The target is a bacterial protein annotated as "RNA signal recognition particle 4.5S RNA": MAYVDGFLLPVPTKNLAAYRKVSRQAGKIWMEYGALAYTECVADDLDDERRAMFARSVKLKPDETLVFSWILYKSRAERNRINKKVTADPRLKAPEAMPFDMKRMVWGGFKTLVQL

The starting binder is an antibody Fv: VH: QVQLVQSGAEVKKPGASVKVSCKASGYTFTDYYYNWMRQAPGQGLEWMGWIRAVDGDTKYADKFQGRVTFTLDTSISTAYMELSRLRSDDTAVYYCARDDSTKFYFDYWGQGTLVTVSS VL: DVVMTQSPLSLPVTLGQPASISCRSSQSVFNFHGWKYLHWYLQKPGQSPQLLIYKVSNRFSGVPDRFSGSGSGTDFTLKISRVEAEDVGVYYCMQSSPLTPTFGQGTKLEIK

Predicted complex (target, then binder):
């Protein structure tokens, strides 16, 4: 049964290029170890009310962009195996500073309920 | 020059409360999280929680949930920790430390505040 | 919570000799994107803790190059290539993944 790690995070708009670079490098490594998808999206079509609903969960600031991301795996067992290998990979290098405040990120693992 | 200055030592009876202050200088106060740690005599460091200066949001360690409260006064660049229903095993040095929202380590610490709870 | 276990807890060292301190975590200290948030602090006698090494191997500003950190997975090491008198104190490792940070028990370094 497919499994998802989902993420919602605030990225300073001025840091989006730095975030994309970090995310692209990490995403390639996840895909090499067998993730089915690695996708990061910026908010686009949100009116003030819908934006406020998301923004409360991450305390989004006016100068930040909301990012919605997920990693798709074949199963929870594969997610655990892949994450172990990715986090041991020497190609992942910590930046001096993260391009966003990770303490405001919300995330978790989800089992597939419906997949069409 | 980055500096965190804490309030002076306190002696309390069991059941009382204590409020420790942590005054920041030399940087923009609201750019940081303020973490609180304690250290019982002869023991190691224990994390109590944090407060985010920009909006006052908090996270408390499970052990202290319901007994500890963090607050701020941004007009004087000061963070506060209040611990209630004190017990003798709350005797410790209490430290504040700042934490950059992007770096995840405590680069500067206050000098510590001894709180003694006499039984 | 992630439990951090230090070894040894007491470390007598002769001046000028190397020293090595181990820190072991009960779980990986990696976060989203796989980065390691393992740090080392020194608490000199009568002082508050001070940052030595952040993110496994990076020396904080003003820290002498005789200090180095390394490690992977759950096992991490702080090394001092030549111990000096000013290095006396208690050394703590800390994991600071964006969950609950936790400290090791401390390693007391003394000159014998």
């Amino acid at each position: 049964m497919a499994y998802v790690d989902g993420f919602l995070l605030p990225v300073p708009t001025k840091n989006l290029a730095a975030y994309r670079k970090v995310s692209r490098q990490a995403g390639k490594i996840w895909m090499e170890y067998g993730a089915l998808a690695y996708t990061e999206c910026v908010a686009d079509d949100l009116d003030d009310e819908r934006r406020a609903m998301f923004a409360r969960s991450v305390k989004l600031k006016p100068d930040e962009t909301l990012v919605f991301s997920w990693i798709l795996y074949k199963s929870r067992a594969e997610r655990n195996r892949i994450n172990k290998k990715v986090t041991a990979d020497p190609r992942l290098k910590a930046p001096e500073a993260m391009p966003f405040d990770m303490k405001r990120m919300v995330w978790g693992g989800f089992k597939t309920l419906v997949q069409l | 020059q980055v500096q965190l200055v804490q309030s002076g030592a306190e002696v309390k009876k069991p059941g009382a409360s204590v409020k420790v202050s942590c005054k920041a200088s030399g940087y923009t106060f609201t750019d940081y999280y303020y973490n609180w740690m304690r250290q019982a005599p002869g023991q190691g460091l224990e994390w109590m929680g944090w407060i985010r200066a920009v909006d006052g949001d908090t996270k408390y360690a499970d052990k202290f949930q319901g007994r500890v409260t963090f607050t701020l006064d941004t007009s004087i660049s000061t963070a506060y920790m209040e611990l209630s229903r004190l017990r003798s095993d709350d005797t410790a040095v209490y430290y504040c430390a700042r934490d950059d929202s992007t770096k995840f380590y405590f680069d500067y610490w206050g000098q510590g505040t001894l709180v003694t709870v006499s039984s | 919570d992630v439990v951090m276990t230090q070894s040894p807890l007491s470390l007598p060292v002769t001046l000028g000799q190397p020293a090595s301190i181990s820190c072991r975590s009960s779980q990986s200290v990696f976060n989203f994107h796989g980065w390691k948030y393992l740090h080392w602090y020194l608490q000199k006698p009568g002082q508050s803790p001070q940052l030595l090494i952040y993110k496994v191997s990076n020396r904080f500003s003003g820290v002498p190059d005789r200090f180095s950190g390394s490690g992977s997975g759950t096992d991490f090491t702080l090394k001092i290539s030549r111990v000096e008198a000013e290095d006396v104190g208690v050394y703590y490792c800390m994991q600071s993944s964006p969950l609950t940070p936790t400290f090791g028990q401390g390693t007391k370094l003394e000159i014998k």

The site combines a long target loop, which includes Met98, Asp101 and Met102, with neighboring helices and strands. The heavy chain (HC) meets the charged stretch around target Asp101, Lys103 and Arg104, while the light chain (LC) extends CDR-L1 toward target Phe7, Tyr19 and Val22. Binder residues always carry HC or LC, and numbering runs sequentially along each chain. All structures and binding effects described here are computed, not measured.

The first mutant carries LC Pro101Asp in CDR-L3, a change that seems to help predicted binding. The proline has no steady contact with the target, whereas the aspartate just reaches target Lys103, and LC Pro98 gains contact with target Trp107. A negative charge near the lysine may be favorable, or removing the proline may let the loop settle differently. This mutant becomes the running best.

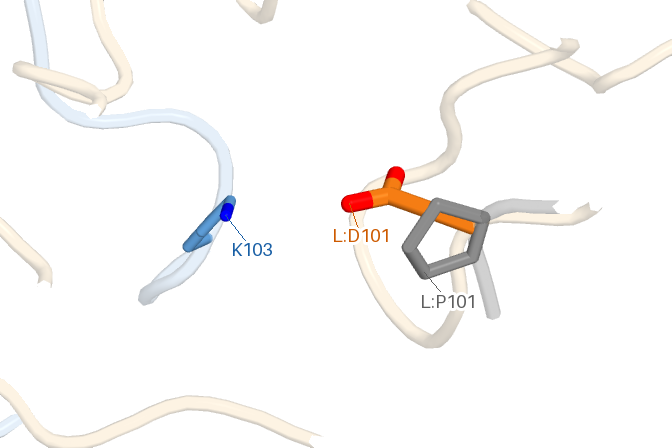
LC Pro101Asp beside target Lys103, with the old side chain in gray, the new one in orange and the target's residues in blue. These views use one predicted model apiece and draw its polar contacts as dashes; some don't hold up in repeat predictions, and the text doesn't count them.

Predicted binding after HC Thr102Gly + LC Phe30His is greatly reduced. In the running best, the CDR-H3 threonine rests against target Ala97 and shares a backbone hydrogen bond with target Met98, while the CDR-L1 phenylalanine meets target Trp107. The mutant cannot be placed reliably on the target, so its contacts are unknown. Glycine may loosen its loop and histidine may weaken nonpolar packing, but the effects cannot be separated. Neither swap is kept.

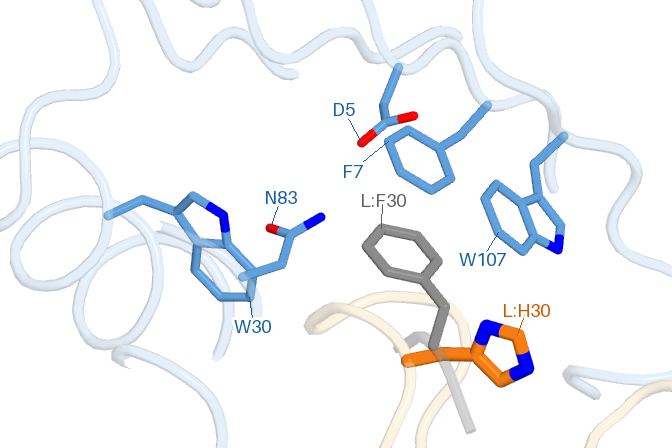
LC Phe30His, shown with target Phe7, Trp30 and Trp107.

The HC Phe104Leu + LC Trp35Phe mutant is expected to bind far more avidly than the running best. In CDR-H3, leucine retains the phenylalanine's contacts with target Met102 and Lys103. In CDR-L1, tryptophan meets target Lys93 and Ala94, and the smaller ring adds Val22, Leu92, Pro95 and Met98. Hydrogen bonds form from HC Ser101 to the target Met102 backbone and from LC His33 to target Tyr19, although LC Tyr54 loses target Glu96. Less bulk may allow a closer fit, but neither swap can be credited alone. Both carry forward.

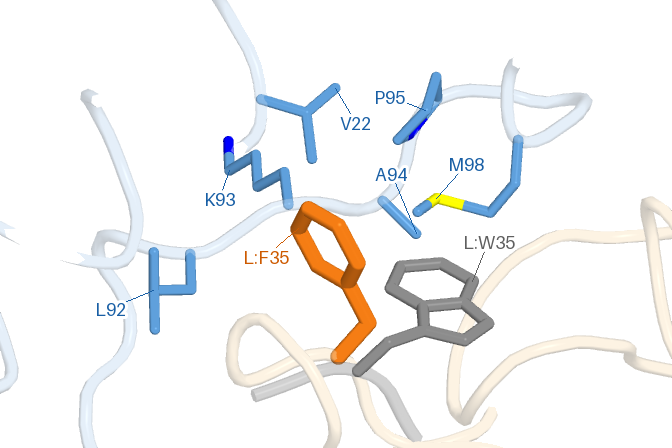
LC Trp35Phe among target Val22, Leu92, Lys93, Ala94, Pro95 and Met98.

LC Lys36Thr, in CDR-L1, makes the antibody bind better in the prediction. Lysine hydrogen-bonds to the backbone of target Thr87 and Asp89, while threonine only grazes Thr87. Elsewhere, target Glu96 gains a salt bridge from HC Lys103 and a hydrogen bond from HC Tyr105, and LC Phe30 reaches target Met102, though LC Phe35 loses target Val22 and Met98. Giving up local bonds may let the wider interface seat better. The swap joins the running best.

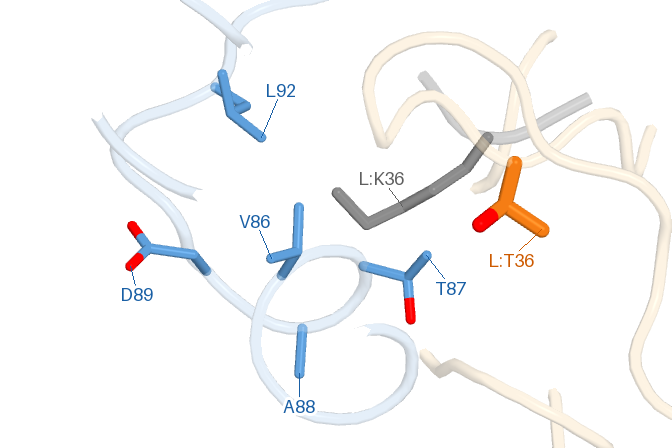
LC Lys36Thr near target Val86, Thr87 and Asp89.

The LC Pro98Glu change in CDR-L3 seems to hurt modelled binding. Proline lies against target Met102, Met105 and Trp107, but glutamate finds no lasting partner, and the HC bonds to target Glu96 disappear. A charged side chain probably suits this nonpolar patch poorly, so the proline stays.

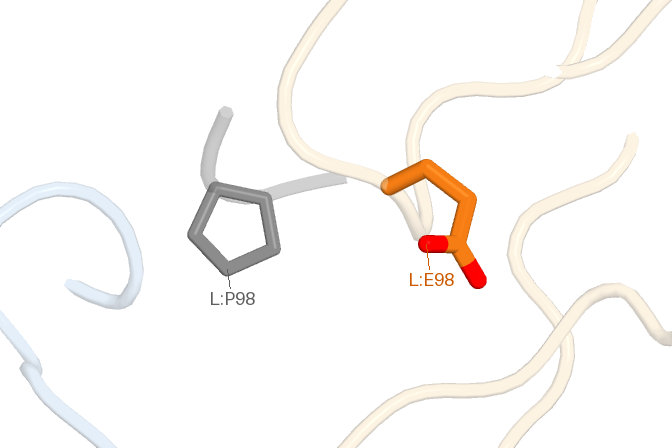
LC Pro98Glu, with the old binder laid onto the new pose and no target residue close enough to draw.

Computed binding after HC Tyr33Phe is tentatively reduced. This CDR-H1 tyrosine contacts target Asp101 and Lys103 and hydrogen-bonds to the aspartate, whereas phenylalanine keeps only the lysine contact. Since the two side chains differ by just a hydroxyl, the lost bond is the likely cause. The running best is unchanged.

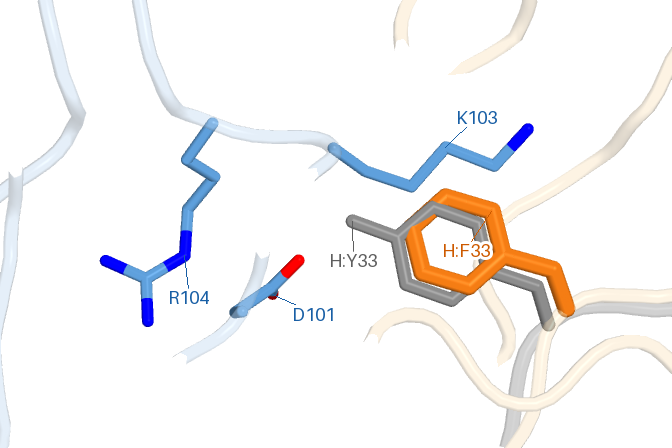
HC Tyr33Phe beside target Asp101, Lys103 and Arg104.

The LC Gly34Asp mutant is predicted to bind much less avidly than the running best. This CDR-L1 glycine sits just within reach of target Trp30, Val86, Thr87 and Leu92. Aspartate presses against the valine and leucine, which probably strips water from its charge without supplying a partner. Added contact need not be favorable contact, and the swap is dropped.

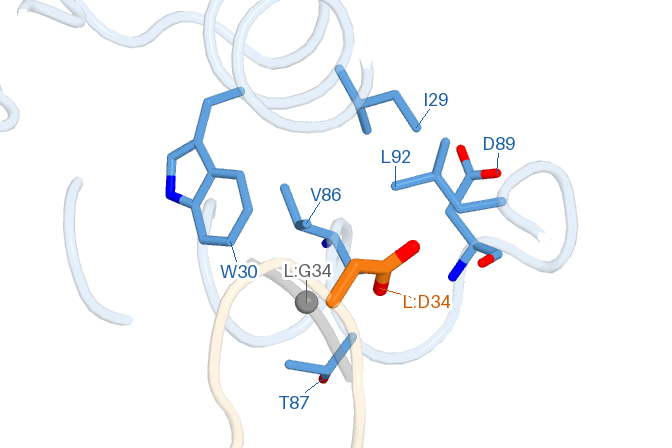
LC Gly34Asp among target Trp30, Val86, Thr87 and Leu92.

LC Phe35Leu makes no real difference to predicted binding. The CDR-L1 ring spans target Leu92 through Pro95, while leucine holds only Ala94. HC Arg52 also moves away from the like charge of target Arg104, which might compensate, but the contacts do not clearly explain the tie. Phenylalanine is retained.

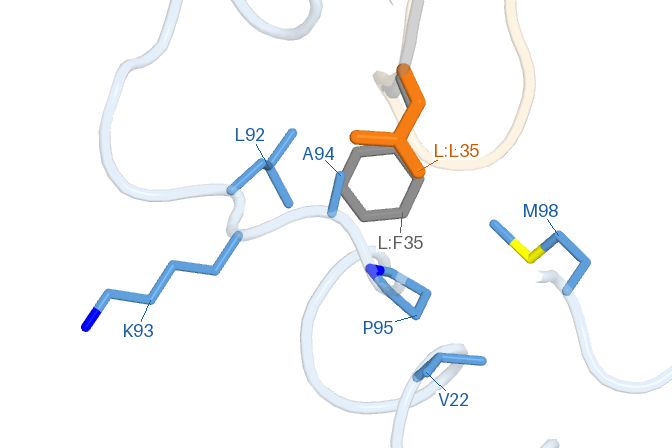
LC Phe35Leu alongside target Leu92, Lys93, Ala94 and Pro95.

The LC Leu99Phe swap in CDR-L3 appears to hurt computed binding. Both side chains meet target Trp107, so the ring brings no new partner, and neighboring LC Pro98 loses target Met105. The extra bulk may nudge the loop out of position. Leucine stays.

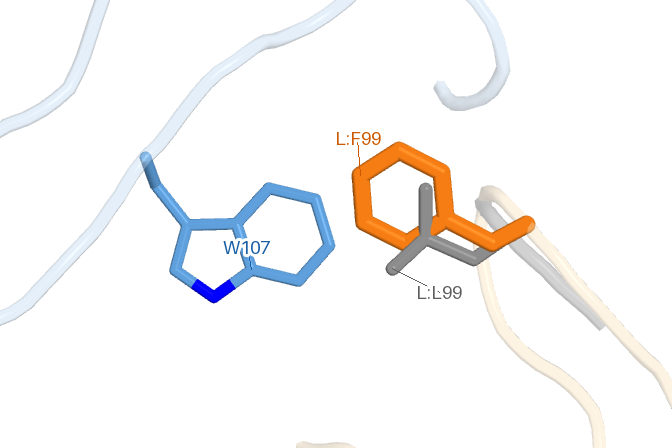
LC Leu99Phe next to target Trp107.

Modelled binding after LC Phe32Ile + LC Gly34His, both in CDR-L1, is sharply reduced. The phenylalanine fills a pocket of target Phe7, Leu9, Tyr19, Met98, Phe100, Met102 and Met105, of which isoleucine reaches only Phe7 and Met105. Histidine leans on target Leu92, where glycine makes only light contact. An underfilled pocket and crowding nearby could both contribute, and neither swap carries forward.

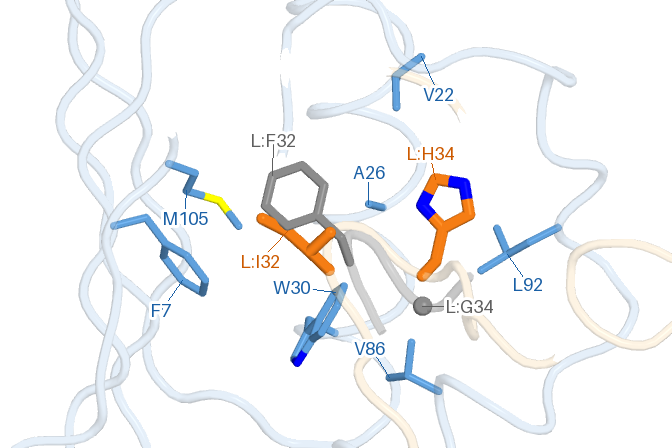
LC Phe32Ile + LC Gly34His with target Phe7, Trp30, Leu92 and Met105.

The HC Val54Tyr + LC Asp101Ser mutant is expected to bind about as well as the running best. In CDR-H2, valine only brushes target Lys61, while tyrosine lies against it and hydrogen-bonds to target Arg104. In CDR-L3, serine gives up the aspartate's marginal contact with target Lys103. A gain may offset a loss, or both may matter little. The pair is set aside.

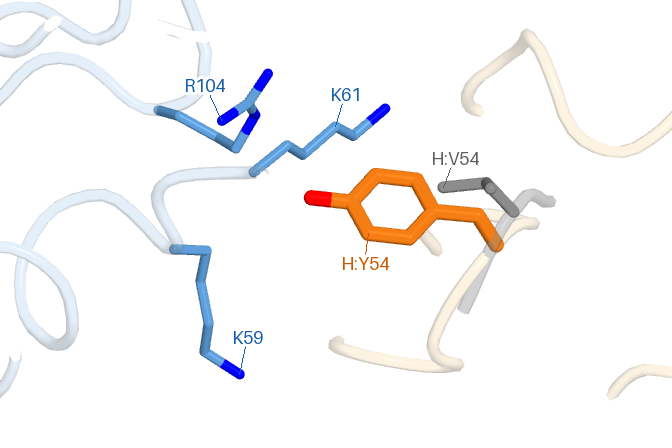
HC Val54Tyr near target Lys59, Lys61 and Arg104.

LC Phe32Tyr makes the antibody bind worse in the prediction. The ring stays in its pocket and gains a hydrogen bond to target Tyr19, but loses contact with target Leu9. Meanwhile, LC His33 loses its own bond to that tyrosine. The hydroxyl seems merely to trade one bond for another while bringing polarity into a greasy space, so phenylalanine remains.

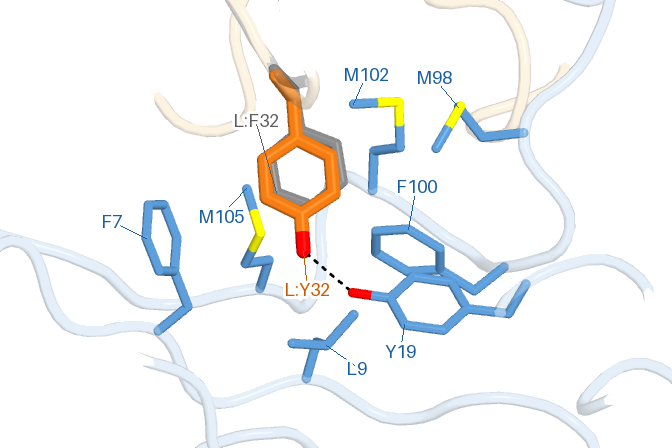
LC Phe32Tyr amid target Phe7, Leu9, Tyr19, Met98, Phe100, Met102 and Met105.

The LC Tyr37Trp change in CDR-L1 seems to do nothing to predicted binding. Tyrosine contacts target Met102, and tryptophan adds target Met98, which LC Phe35 also regains. The contacts do not explain why this extra packing brings no benefit. The running best keeps its tyrosine.

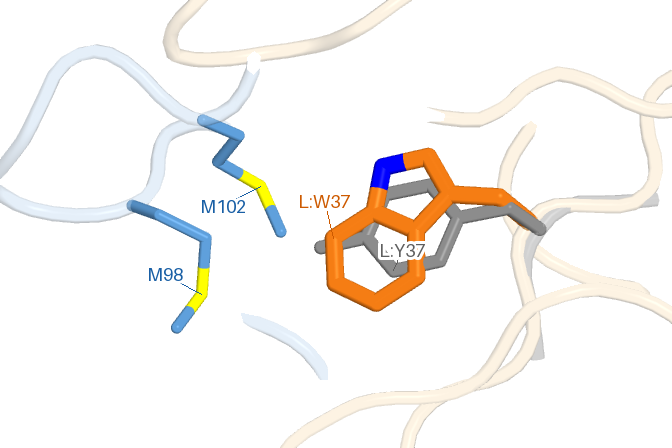
LC Tyr37Trp beside target Met98 and Met102.

Computed binding after LC Gly34Lys is tentatively reduced. Where glycine only skims the surface, lysine stretches across target Ile29, Val86, Asp89 and Leu92 and hydrogen-bonds to the Asp89 backbone. However, LC Phe30 and LC Phe32 both lose target Met102. Together with the aspartate mutant and the histidine-containing pair, this suggests that CDR-L1 sits best without a bulky or charged side chain here. The swap is not kept.

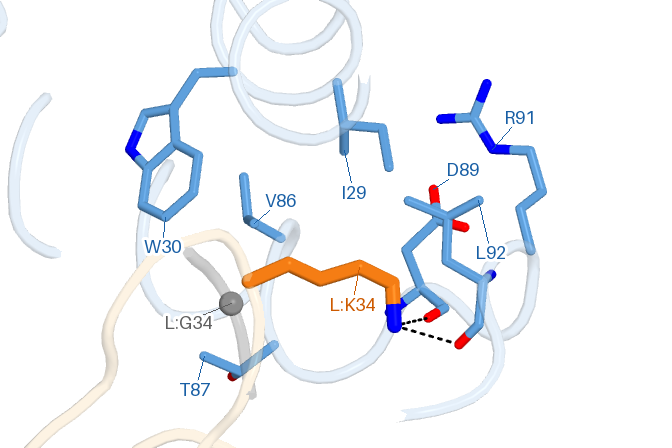
LC Gly34Lys among target Ile29, Val86, Asp89 and Leu92.

The best design overall carries HC Phe104Leu + LC Trp35Phe + LC Lys36Thr + LC Pro101Asp. Its interface is confidently modelled, and it is predicted to bind far better than the start.

Its sequence is: VH: QVQLVQSGAEVKKPGASVKVSCKASGYTFTDYYYNWMRQAPGQGLEWMGWIRAVDGDTKYADKFQGRVTFTLDTSISTAYMELSRLRSDDTAVYYCARDDSTKLYFDYWGQGTLVTVSS VL: DVVMTQSPLSLPVTLGQPASISCRSSQSVFNFHGFTYLHWYLQKPGQSPQLLIYKVSNRFSGVPDRFSGSGSGTDFTLKISRVEAEDVGVYYCMQSSPLTDTFGQGTKLEIK

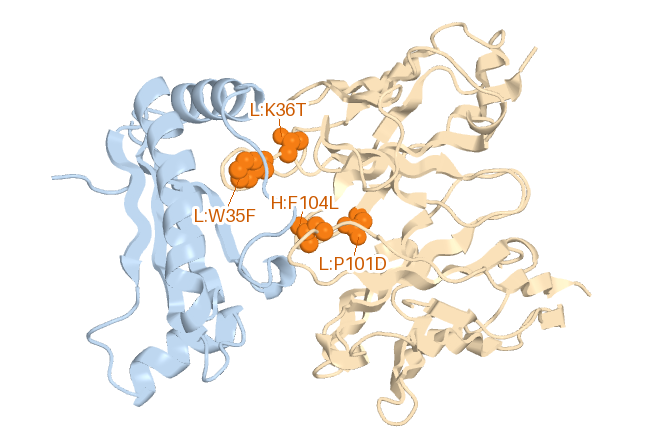
The whole final complex, with the target in pale blue, the binder in pale orange and the side chains that differ from the start as orange spheres.

Against this target, the predictions favor a closely fitted nonpolar center flanked by specific polar bonds. In CDR-L1, that means phenylalanine at LC 32 for the hydrophobic pocket, glycine at LC 34 and threonine over lysine at LC 36. Phenylalanine or leucine serves at LC 35, in combination with leucine at HC 104. In CDR-L3, LC Pro98 and LC Leu99 cover the patch around target Trp107, and aspartate is preferred to proline at LC 101.

On the polar side, the predictions favor keeping the HC Tyr33 hydroxyl for target Asp101. The final model also bonds LC His33 to target Tyr19, Tyr38 and Glu40, HC Asp99 to target Lys103, and HC Lys103 to target Glu96, though no swap tests these directly. The changes to avoid are charge at LC 34 or LC 98, a hydroxyl at LC 32, an aromatic ring at LC 99 and the pairing HC Thr102Gly + LC Phe30His. An added contact counts for little if it displaces others nearby.